The target was a DUF5655 domain-containing protein from Microvirga. Its binding site combined exposed strands, neighbouring helices and a loop, forming a hydrophobic surface bordered by mostly acidic side chains.

Target sequence: MSHLRAICATDAVCPEFNPDWIEQKIIRAYVQLAAGPDYLETTRTVTVARLGSFEINLTEDIEAAMAGLPRFWLKLRSRTNDAEIDSIGWHEFDEDELAAAVAFVWEVAHRLQTLH

The binder was a 125-residue nanobody, starting from this sequence: QVQLQESGGGLVQAGGSLRLSCTTSGFTLSKYLMSWFRQAPGEEREFVGEIGPGTSVARYADSVKGRFTISRDNAKNTFYLQMNSLKTEDTAVYYCARSKNPKIWRDSESDYDPWGQGTQVTVSS

Computed backbone of the complex, before any changes:
């Protein structure tokens, strides 16, 4: 039994988990990063969504970007054991990167549902 | 036709060094994000590191950071994995791979195609 299915199957307030919902959450997180820059901070993180015992975060790392590494990272982690499950990074947040980010969240969430 | 071929594997004692090569053809090497993965028997492929398109900027898995270095020679259509201070846990088949999307950095094998056939590295104690 997957953690995502167990959380959502019986709860009337469970969020509607689908690709469009994922896309909207990622866009909102990105807008939050863009709207509140603090150039004294080299790393900023916004929570995209919480799915039971899992958390999806969007991180902007300015120091990494200056070194030529990805500026943005989308990370999925377990809140239970505080471990990173998977991540994906990019420099520019264009249509291709958004599509990849949505696919990443969908793929990892589906994988967790089927692993047991 | 896009092709990748690893070479340079072999048997080496712990603490030693080895350099792997990935010879490429059928695409412009400098335009792609390229990666190394490795697979020990009975395990899934593990991300080792990747090098960004058009740069010498690379990132590495924590288990190899400081010991391994990725570089490329675009004139020879080859990129390399320099492995230093080798440990027995580095024993694996090493694969090179090309990213499906050169703008996306990821340590998951599902985002890479094509792959080389692999080269065996064995580190003895």
């Amino acid at each position: 039994m997957s953690h995502l299915r167990a959380i959502c199957a019986t709860d009337a307030v469970c969020p509607e988990f689908n690709p469009d919902w994922i896309e909207q959450k990622i866009i909102r997180a990105y807008v939050q990063l863009a709207a509140g820059p603090d150039y004294l901070e080299t790393t900023r993180t916004v929570t995209v969504a919480r799915l039971g015992s899992f958390e999806i975060n969007l991180t902007e790392d300015i120091e990494a970007a200056m070194a030529g590494l990805p500026r943005f990272w989308l990370k999925l982690r377990s809140r239970t054991n505080d471990a990173e499950i998977d991540s994906i990074g990019w420099h520019e947040f264009d249509e291709d990167e958004l599509a990849a980010a949505v696919a990443f969240v969908w793929e990892v969430a589906h994988r967790l549902q089927t692993l047991h | 036709q896009v092709q990748l071929q690893e070479s340079g594997g072999g048997l080496v004692q712990a603490g030693g060094s080895l350099r792997l090569s990935c010879t490429t053809s059928g695409f412009t090497l400098s335009k792609y994000l390229m990666s190394w993965f490795r697979q020990a028997p009975g395990e899934e492929r593990e991300f080792v590191g990747e090098i960004g398109p058009g740069t010498s900027v690379a990132r590495y898995a924590d288990s190899v950071k400081g010991r391994f270095t990725i570089s490329r020679d675009n004139a020879k259509n080859t990129f390399y994995l320099q492995m230093n201070s080798l440990k027995t846990e580095d024993t694996a088949v090493y694969y090179c791979a090309r990213s499906k999307n050169p703008k996306i950095w990821r340590d998951s094998e599902s985002d890479y195609d094509p792959w080389g056939q692999g080269t065996q590295v064995t580190v003895s104690s």

All structures and binding outcomes described here were computed, and none was measured. Residues are numbered sequentially along each chain, without an antibody numbering scheme.

In the starting model, CDR3 lay against the target strand carrying Ile88 and Gly89. Binder Trp105 formed a backbone hydrogen bond with target Gly89 and rested against target Leu69 and Pro70. On either side of it, binder Ile104 and Arg106 touched target Ile88, while binder Asp107 sat near target Asp86. From CDR2, binder Val57 met the target loop, and binder Arg59 lay against target Trp73. Each design was built from the best one so far, called the reference, and compared with it. The starting sequence was the first reference.

Arg59Leu + Asn101Val versus the reference gave the reference a large advantage in predicted binding. Binder Arg59 had leaned on target Trp73, an arrangement in which a flat, positively charged guanidinium group can interact favourably with an aromatic ring. Leucine is shorter and uncharged. Binder Asn101, in CDR3, had no consistent target contact, although it could have influenced the loop's shape. The variant could not be placed reliably on the target, and the effects of the two edits could not be separated.

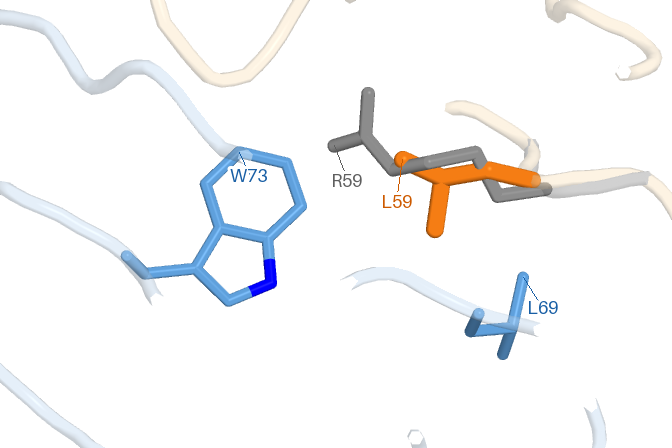
Arg59Leu is shown near target Leu69 and Trp73 with the variant laid onto the reference pose, the old side chain in gray, the new one in orange and target residues in blue. The close-ups each come from a single predicted structure, whose polar contacts are dashed; the text follows the consensus of the predictions, so the two can differ.

What Val57Tyr + Arg106His did to predicted binding was weaken it severely. Binder Val57 had fitted against target Gly68 and Leu69, where tyrosine would need much more room. Binder Arg106 had formed salt bridges with target Asp86 and Glu107 while lying across target Ile88 and Phe104. Histidine has less reach and is usually neutral. Either edit could have been responsible, and the model offered no dependable bound arrangement to inspect.

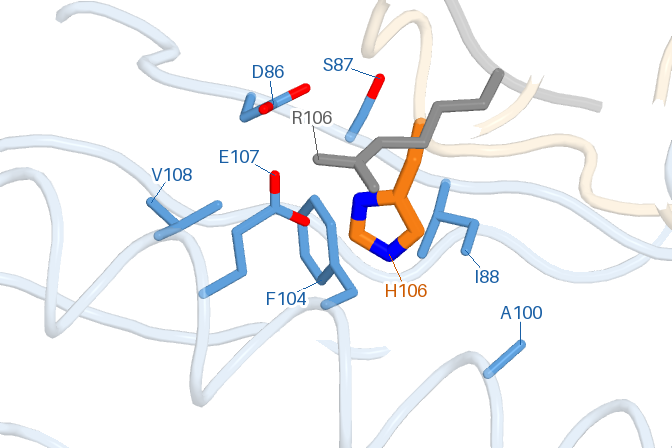
Arg106His is overlaid on the reference pose among target residues including Asp86, Ile88, Phe104 and Glu107.

Introduced into the binder alone, Arg106Phe gave a predicted affinity that was badly compromised. An aromatic ring might have suited target Ile88 and Phe104, and it removed a positive charge from the vicinity of target Arg111. However, it could not replace the salt bridges to target Asp86 and Glu107, and no convincing complex emerged. Hydrophobic bulk was apparently not enough at this position.

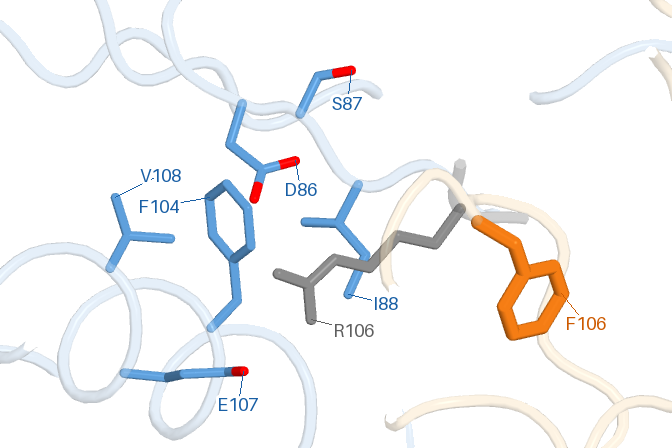
Arg106Phe is superimposed on the reference pose beside target Asp86, Ile88, Phe104 and Glu107.

The model's output for Arg59Gly was greatly impaired binding to the target. Glycine removed the whole side chain that had covered target Trp73 and allowed the binder backbone more freedom. The binder's position became uncertain. Because this edit stood alone, it pointed to a real contribution from binder Arg59 in the model, whether through the aromatic contact, support for CDR2, or both.

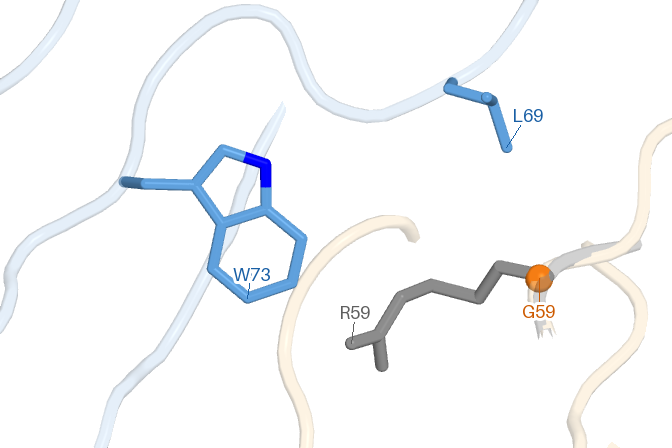
Arg59Gly is laid onto the reference pose next to target Leu69 and Trp73.

With Ile104Ala + Arg106Gly in place, the binder was predicted to underperform the reference by a wide margin. Binder Ile104 had nestled between Ile88 on the target strand and Glu97 and Ala100 on the target helix. Alanine kept only a methyl group there, and glycine gave up all the side-chain contacts of binder Arg106. No reliable docking remained, plausibly because CDR3 lost contact surface and gained flexibility at the same time.

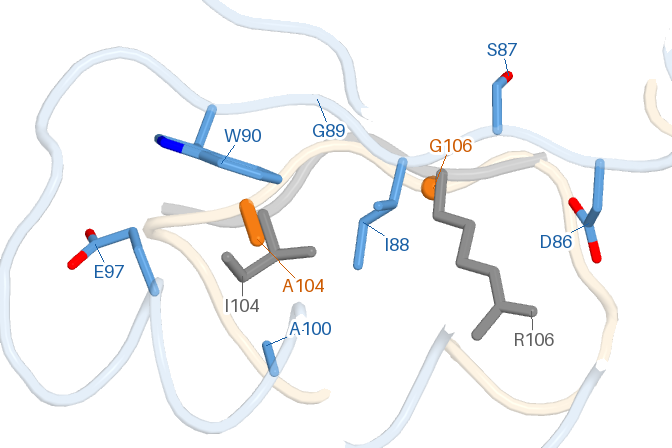
Ile104Ala + Arg106Gly is overlaid on the reference pose near target Asp86, Ile88, Glu97 and Ala100.

Binding was computed for Ile104Phe, which hurt it greatly. The edit kept binder position 104 hydrophobic but exchanged a branched aliphatic side chain for a larger, rigid ring. The variant had no well-defined placement, so the cause could only be inferred: the space bounded by target Ile88, Glu97 and Ala100 probably did not accommodate that shape.

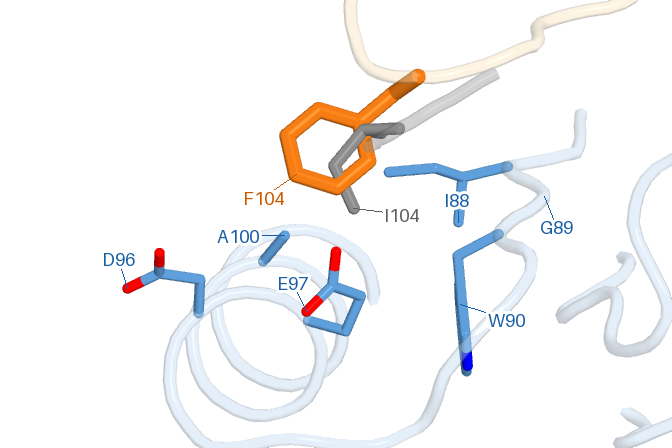
Ile104Phe is shown with target Ile88, Trp90, Glu97 and Ala100.

Val57Ala + Asp111Phe versus the reference gave the variant the advantage in predicted binding. Binder Ala57 still touched target Gly68 and Leu69, as valine had, so a methyl group was enough to reach that loop. At binder position 111 in CDR3, neither aspartate nor phenylalanine made a persistent target contact. The contacts therefore did not explain the gain, although removing a negative charge may have helped against an acidic site. Both edits were carried forward in the new reference.

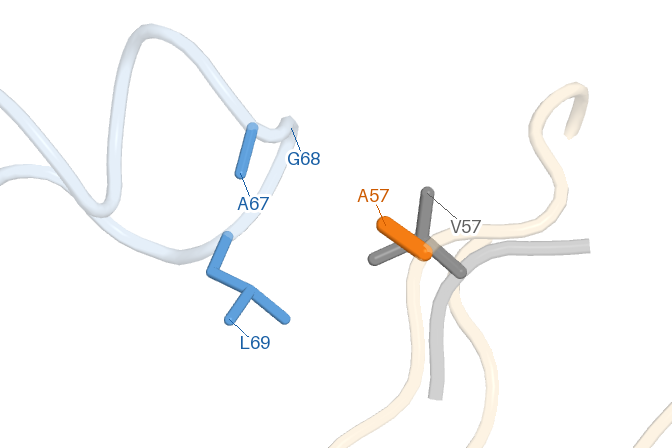
Val57Ala is shown beside target Ala67, Gly68 and Leu69.

What Ala57Val + Ile104Val did to modelled binding was weaken it sharply. Restoring valine at binder position 57 kept the same partners, target Gly68 and Leu69. Binder Val104, a carbon shorter than isoleucine, held on to target Ile88 but no longer reached target Glu97 or Ala100. Binder Asp107 also came close to the like charge of target Glu84. Thinner packing and added repulsion could both have contributed.

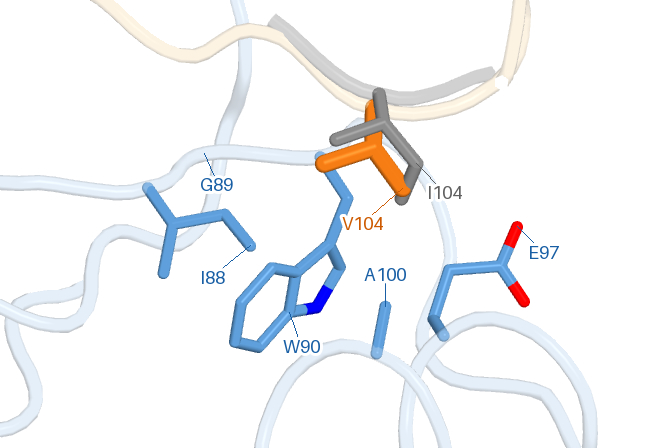
The Ile104Val edit of this pair is shown with target Ile88, Glu97 and Ala100.

Introduced into the binder, Ala57Phe left its expected affinity much reduced. Alanine had sat directly against target Gly68 and Leu69, and with phenylalanine the model found no trustworthy fit. A side chain facing glycine lies close to the other protein's backbone, so a large ring probably had too little room.

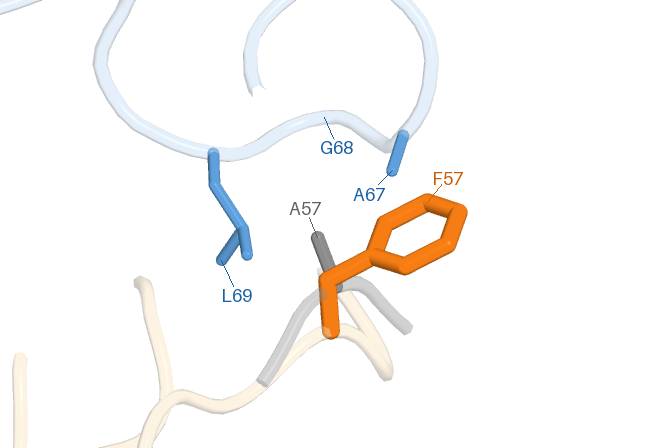
Ala57Phe is shown against target Ala67, Gly68 and Leu69.

For Ile104Val alone, the model reported impaired binding to the target. Binder Val104 again kept target Ile88 while losing target Glu97 and Ala100, suggesting that this version of CDR3 needed isoleucine's length to reach the helix. The loss was milder than when Ala57Val had accompanied the same edit. That comparison favoured alanine over valine at binder position 57, at least in this background.

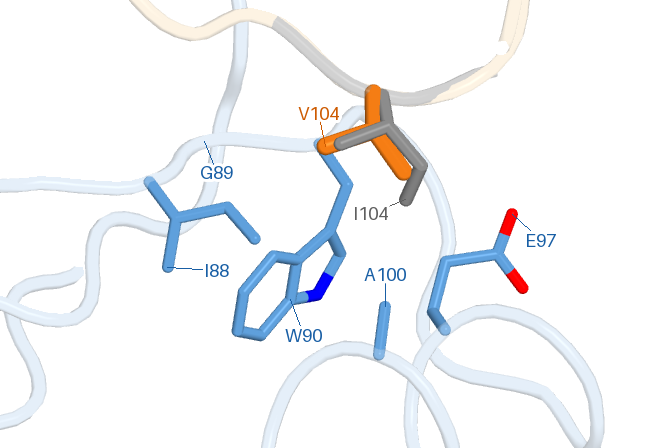
Ile104Val is shown among target Ile88, Gly89, Trp90, Glu97 and Ala100.

With Ile104Val + Arg106Pro in place, the binder was predicted to outbind the reference. Binder Pro106 retained contact with target Ile88. It gave up arginine's salt bridges and its contact with target Phe104, but also escaped the nearby charge of target Arg111. Binder Val104 now reached target Glu97 and Ala100 as well as Ile88. Elsewhere, binder Lys103 met target Asp96, and binder Asp107 settled against target Asp86 and gained a backbone hydrogen bond with target Ser87, while binder Ala57 lost touch with target Leu69.

Since Ile104Val alone had been unfavourable, the improvement could be traced to adding proline. Its ring restricts the backbone and may have held CDR3 in a shape that fitted the target strand, which histidine, phenylalanine and glycine would not enforce. The cost of an edit thus depended on its neighbours. This pair was kept in the new reference.

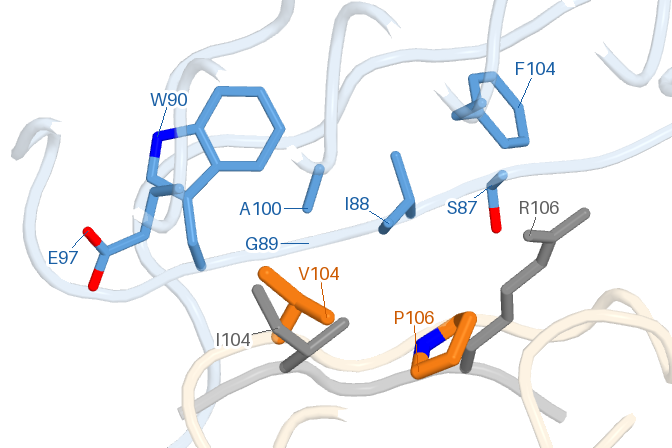
Ile104Val + Arg106Pro is shown with target Ser87, Ile88, Glu97, Ala100 and Phe104.

Binding was modelled for Asp107Ser, which helped it. Binder Asp107 had hydrogen-bonded to target Ser87, but at the price of holding a negative charge near target Glu84 and Asp86. Serine preserved the bonds to the backbone of target Ser87 and added a hydrogen bond to target Asp86. The likely benefit was that a small, neutral hydroxyl turned a repelling neighbour into a partner without disturbing the backbone pairing. This design became the reference.

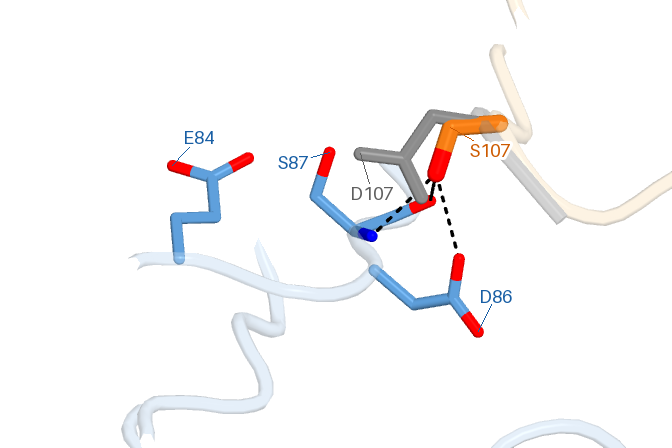
Asp107Ser is shown beside target Glu84, Asp86 and Ser87.

Ala57Thr + Ala58Val versus the reference was roughly a tie in predicted binding. Binder Thr57 touched target Leu69 in addition to Gly68, while binder position 58 only grazed target Leu69 with either side chain. Binder Arg59 gained a salt bridge with target Glu84, and binder Phe111 gained contact with target Ala100. These additions brought no clear benefit, for reasons the contacts did not reveal, and neither edit was retained.

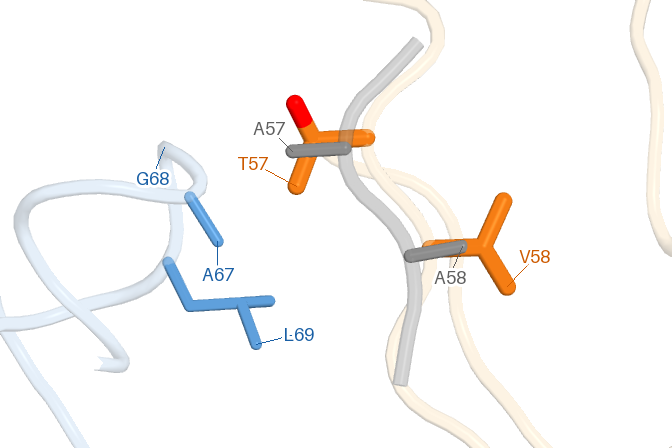
Ala57Thr + Ala58Val is shown near target Ala67, Gly68 and Leu69.

What Val104Ile + Trp105Tyr did to computed binding was weaken it. Binder Ile104 touched the same target residues as valine. Binder Tyr105 kept the backbone bond to target Gly89 and the packing against target Pro70 and Trp73, and it gained a hydrogen bond to target His91, but it lost tryptophan's contact with target Leu69. Binder Lys103 also stopped packing against target Asp96, as did binder Pro106 against target Ile88. The pair seemed to seat CDR3 less snugly, though neither edit could be blamed alone.

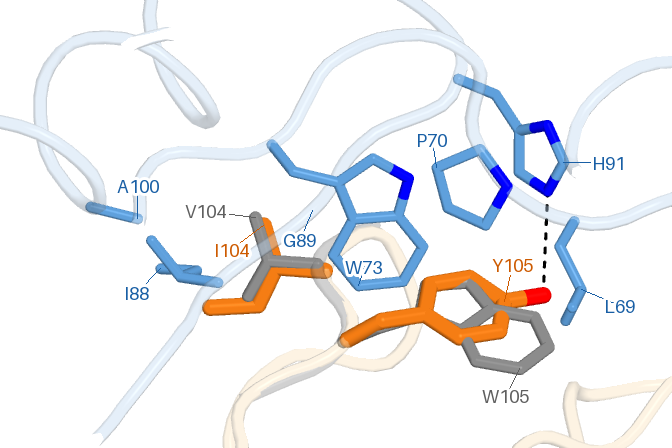
Val104Ile + Trp105Tyr is shown with target Leu69, Pro70, Trp73, Ile88 and His91.

Introduced into the binder, Leu33Ile + Pro106Arg gave a predicted affinity that was heavily compromised. Binder position 33, in CDR1, had no lasting target contact before or after. Binder Arg106 recovered its salt bridges with target Asp86 and Glu107 and lay across target Ile88 and Phe104, again near the like charge of target Arg111. Meanwhile, binder Lys103 lost its packing against target Asp96 and Glu97, and binder Val104 lost target Glu97. This fitted the idea that proline positioned the residues preceding it, although an indirect effect of Leu33Ile could not be excluded.

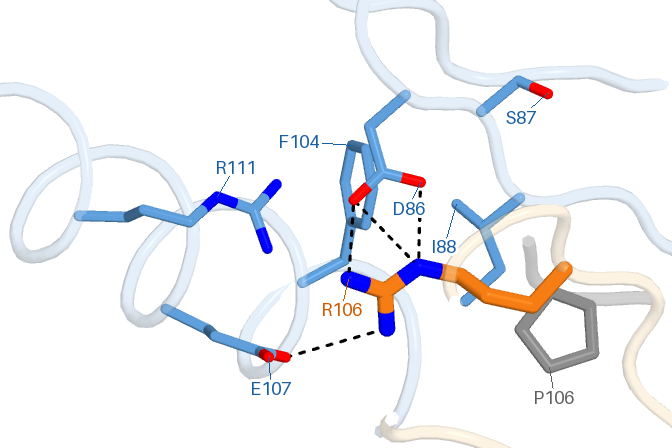
Pro106Arg is shown among target Asp86, Ile88, Phe104, Glu107 and Arg111.

The best design overall carried Val57Ala + Ile104Val + Arg106Pro + Asp107Ser + Asp111Phe. Its predicted binding was far better than that of the start, and its interface was modelled with confidence.

Final sequence: QVQLQESGGGLVQAGGSLRLSCTTSGFTLSKYLMSWFRQAPGEEREFVGEIGPGTSAARYADSVKGRFTISRDNAKNTFYLQMNSLKTEDTAVYYCARSKNPKVWPSSESFYDPWGQGTQVTVSS

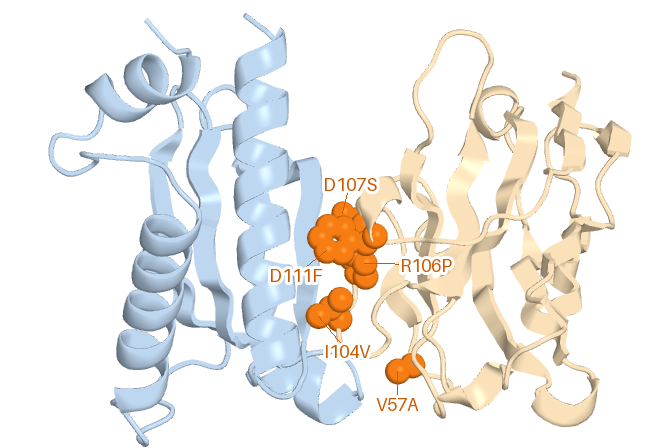
The whole final complex is shown with the target in pale blue, the binder in pale orange and the side chains that differ from the start as orange spheres.

Taken together, the predictions favoured a binder whose CDR3 paired with the target strand, through backbone hydrogen bonds from binder Trp105 to target Gly89 and from binder Ser107 to target Ser87. At binder position 104 they favoured a branched aliphatic side chain between target Ile88, Glu97 and Ala100: isoleucine when binder position 106 was arginine, with valine and proline forming the better combination. Tryptophan remained the supported choice at binder position 105, covering target Leu69, Pro70 and Trp73, and a small, neutral hydrogen-bonding residue suited binder position 107. Around this core in the final model, binder Lys103 formed a salt bridge with target Asp96, binder Ser110 hydrogen-bonded to target Glu107, and binder Phe111 lay against target Ile88, Ala103 and Phe104, though none of these was tested alone. In CDR2, the predictions favoured keeping binder Arg59 against target Trp73 and a small residue at binder position 57, where alanine served and threonine was tolerated alongside binder Val58.

They disfavoured aromatic rings at binder positions 57, 104 and 106, removal of the side chain at binder position 59, and a negative charge facing target Glu84 and Asp86. A compact CDR3 fitted closely along the strand appeared to matter more than salt bridges from binder position 106.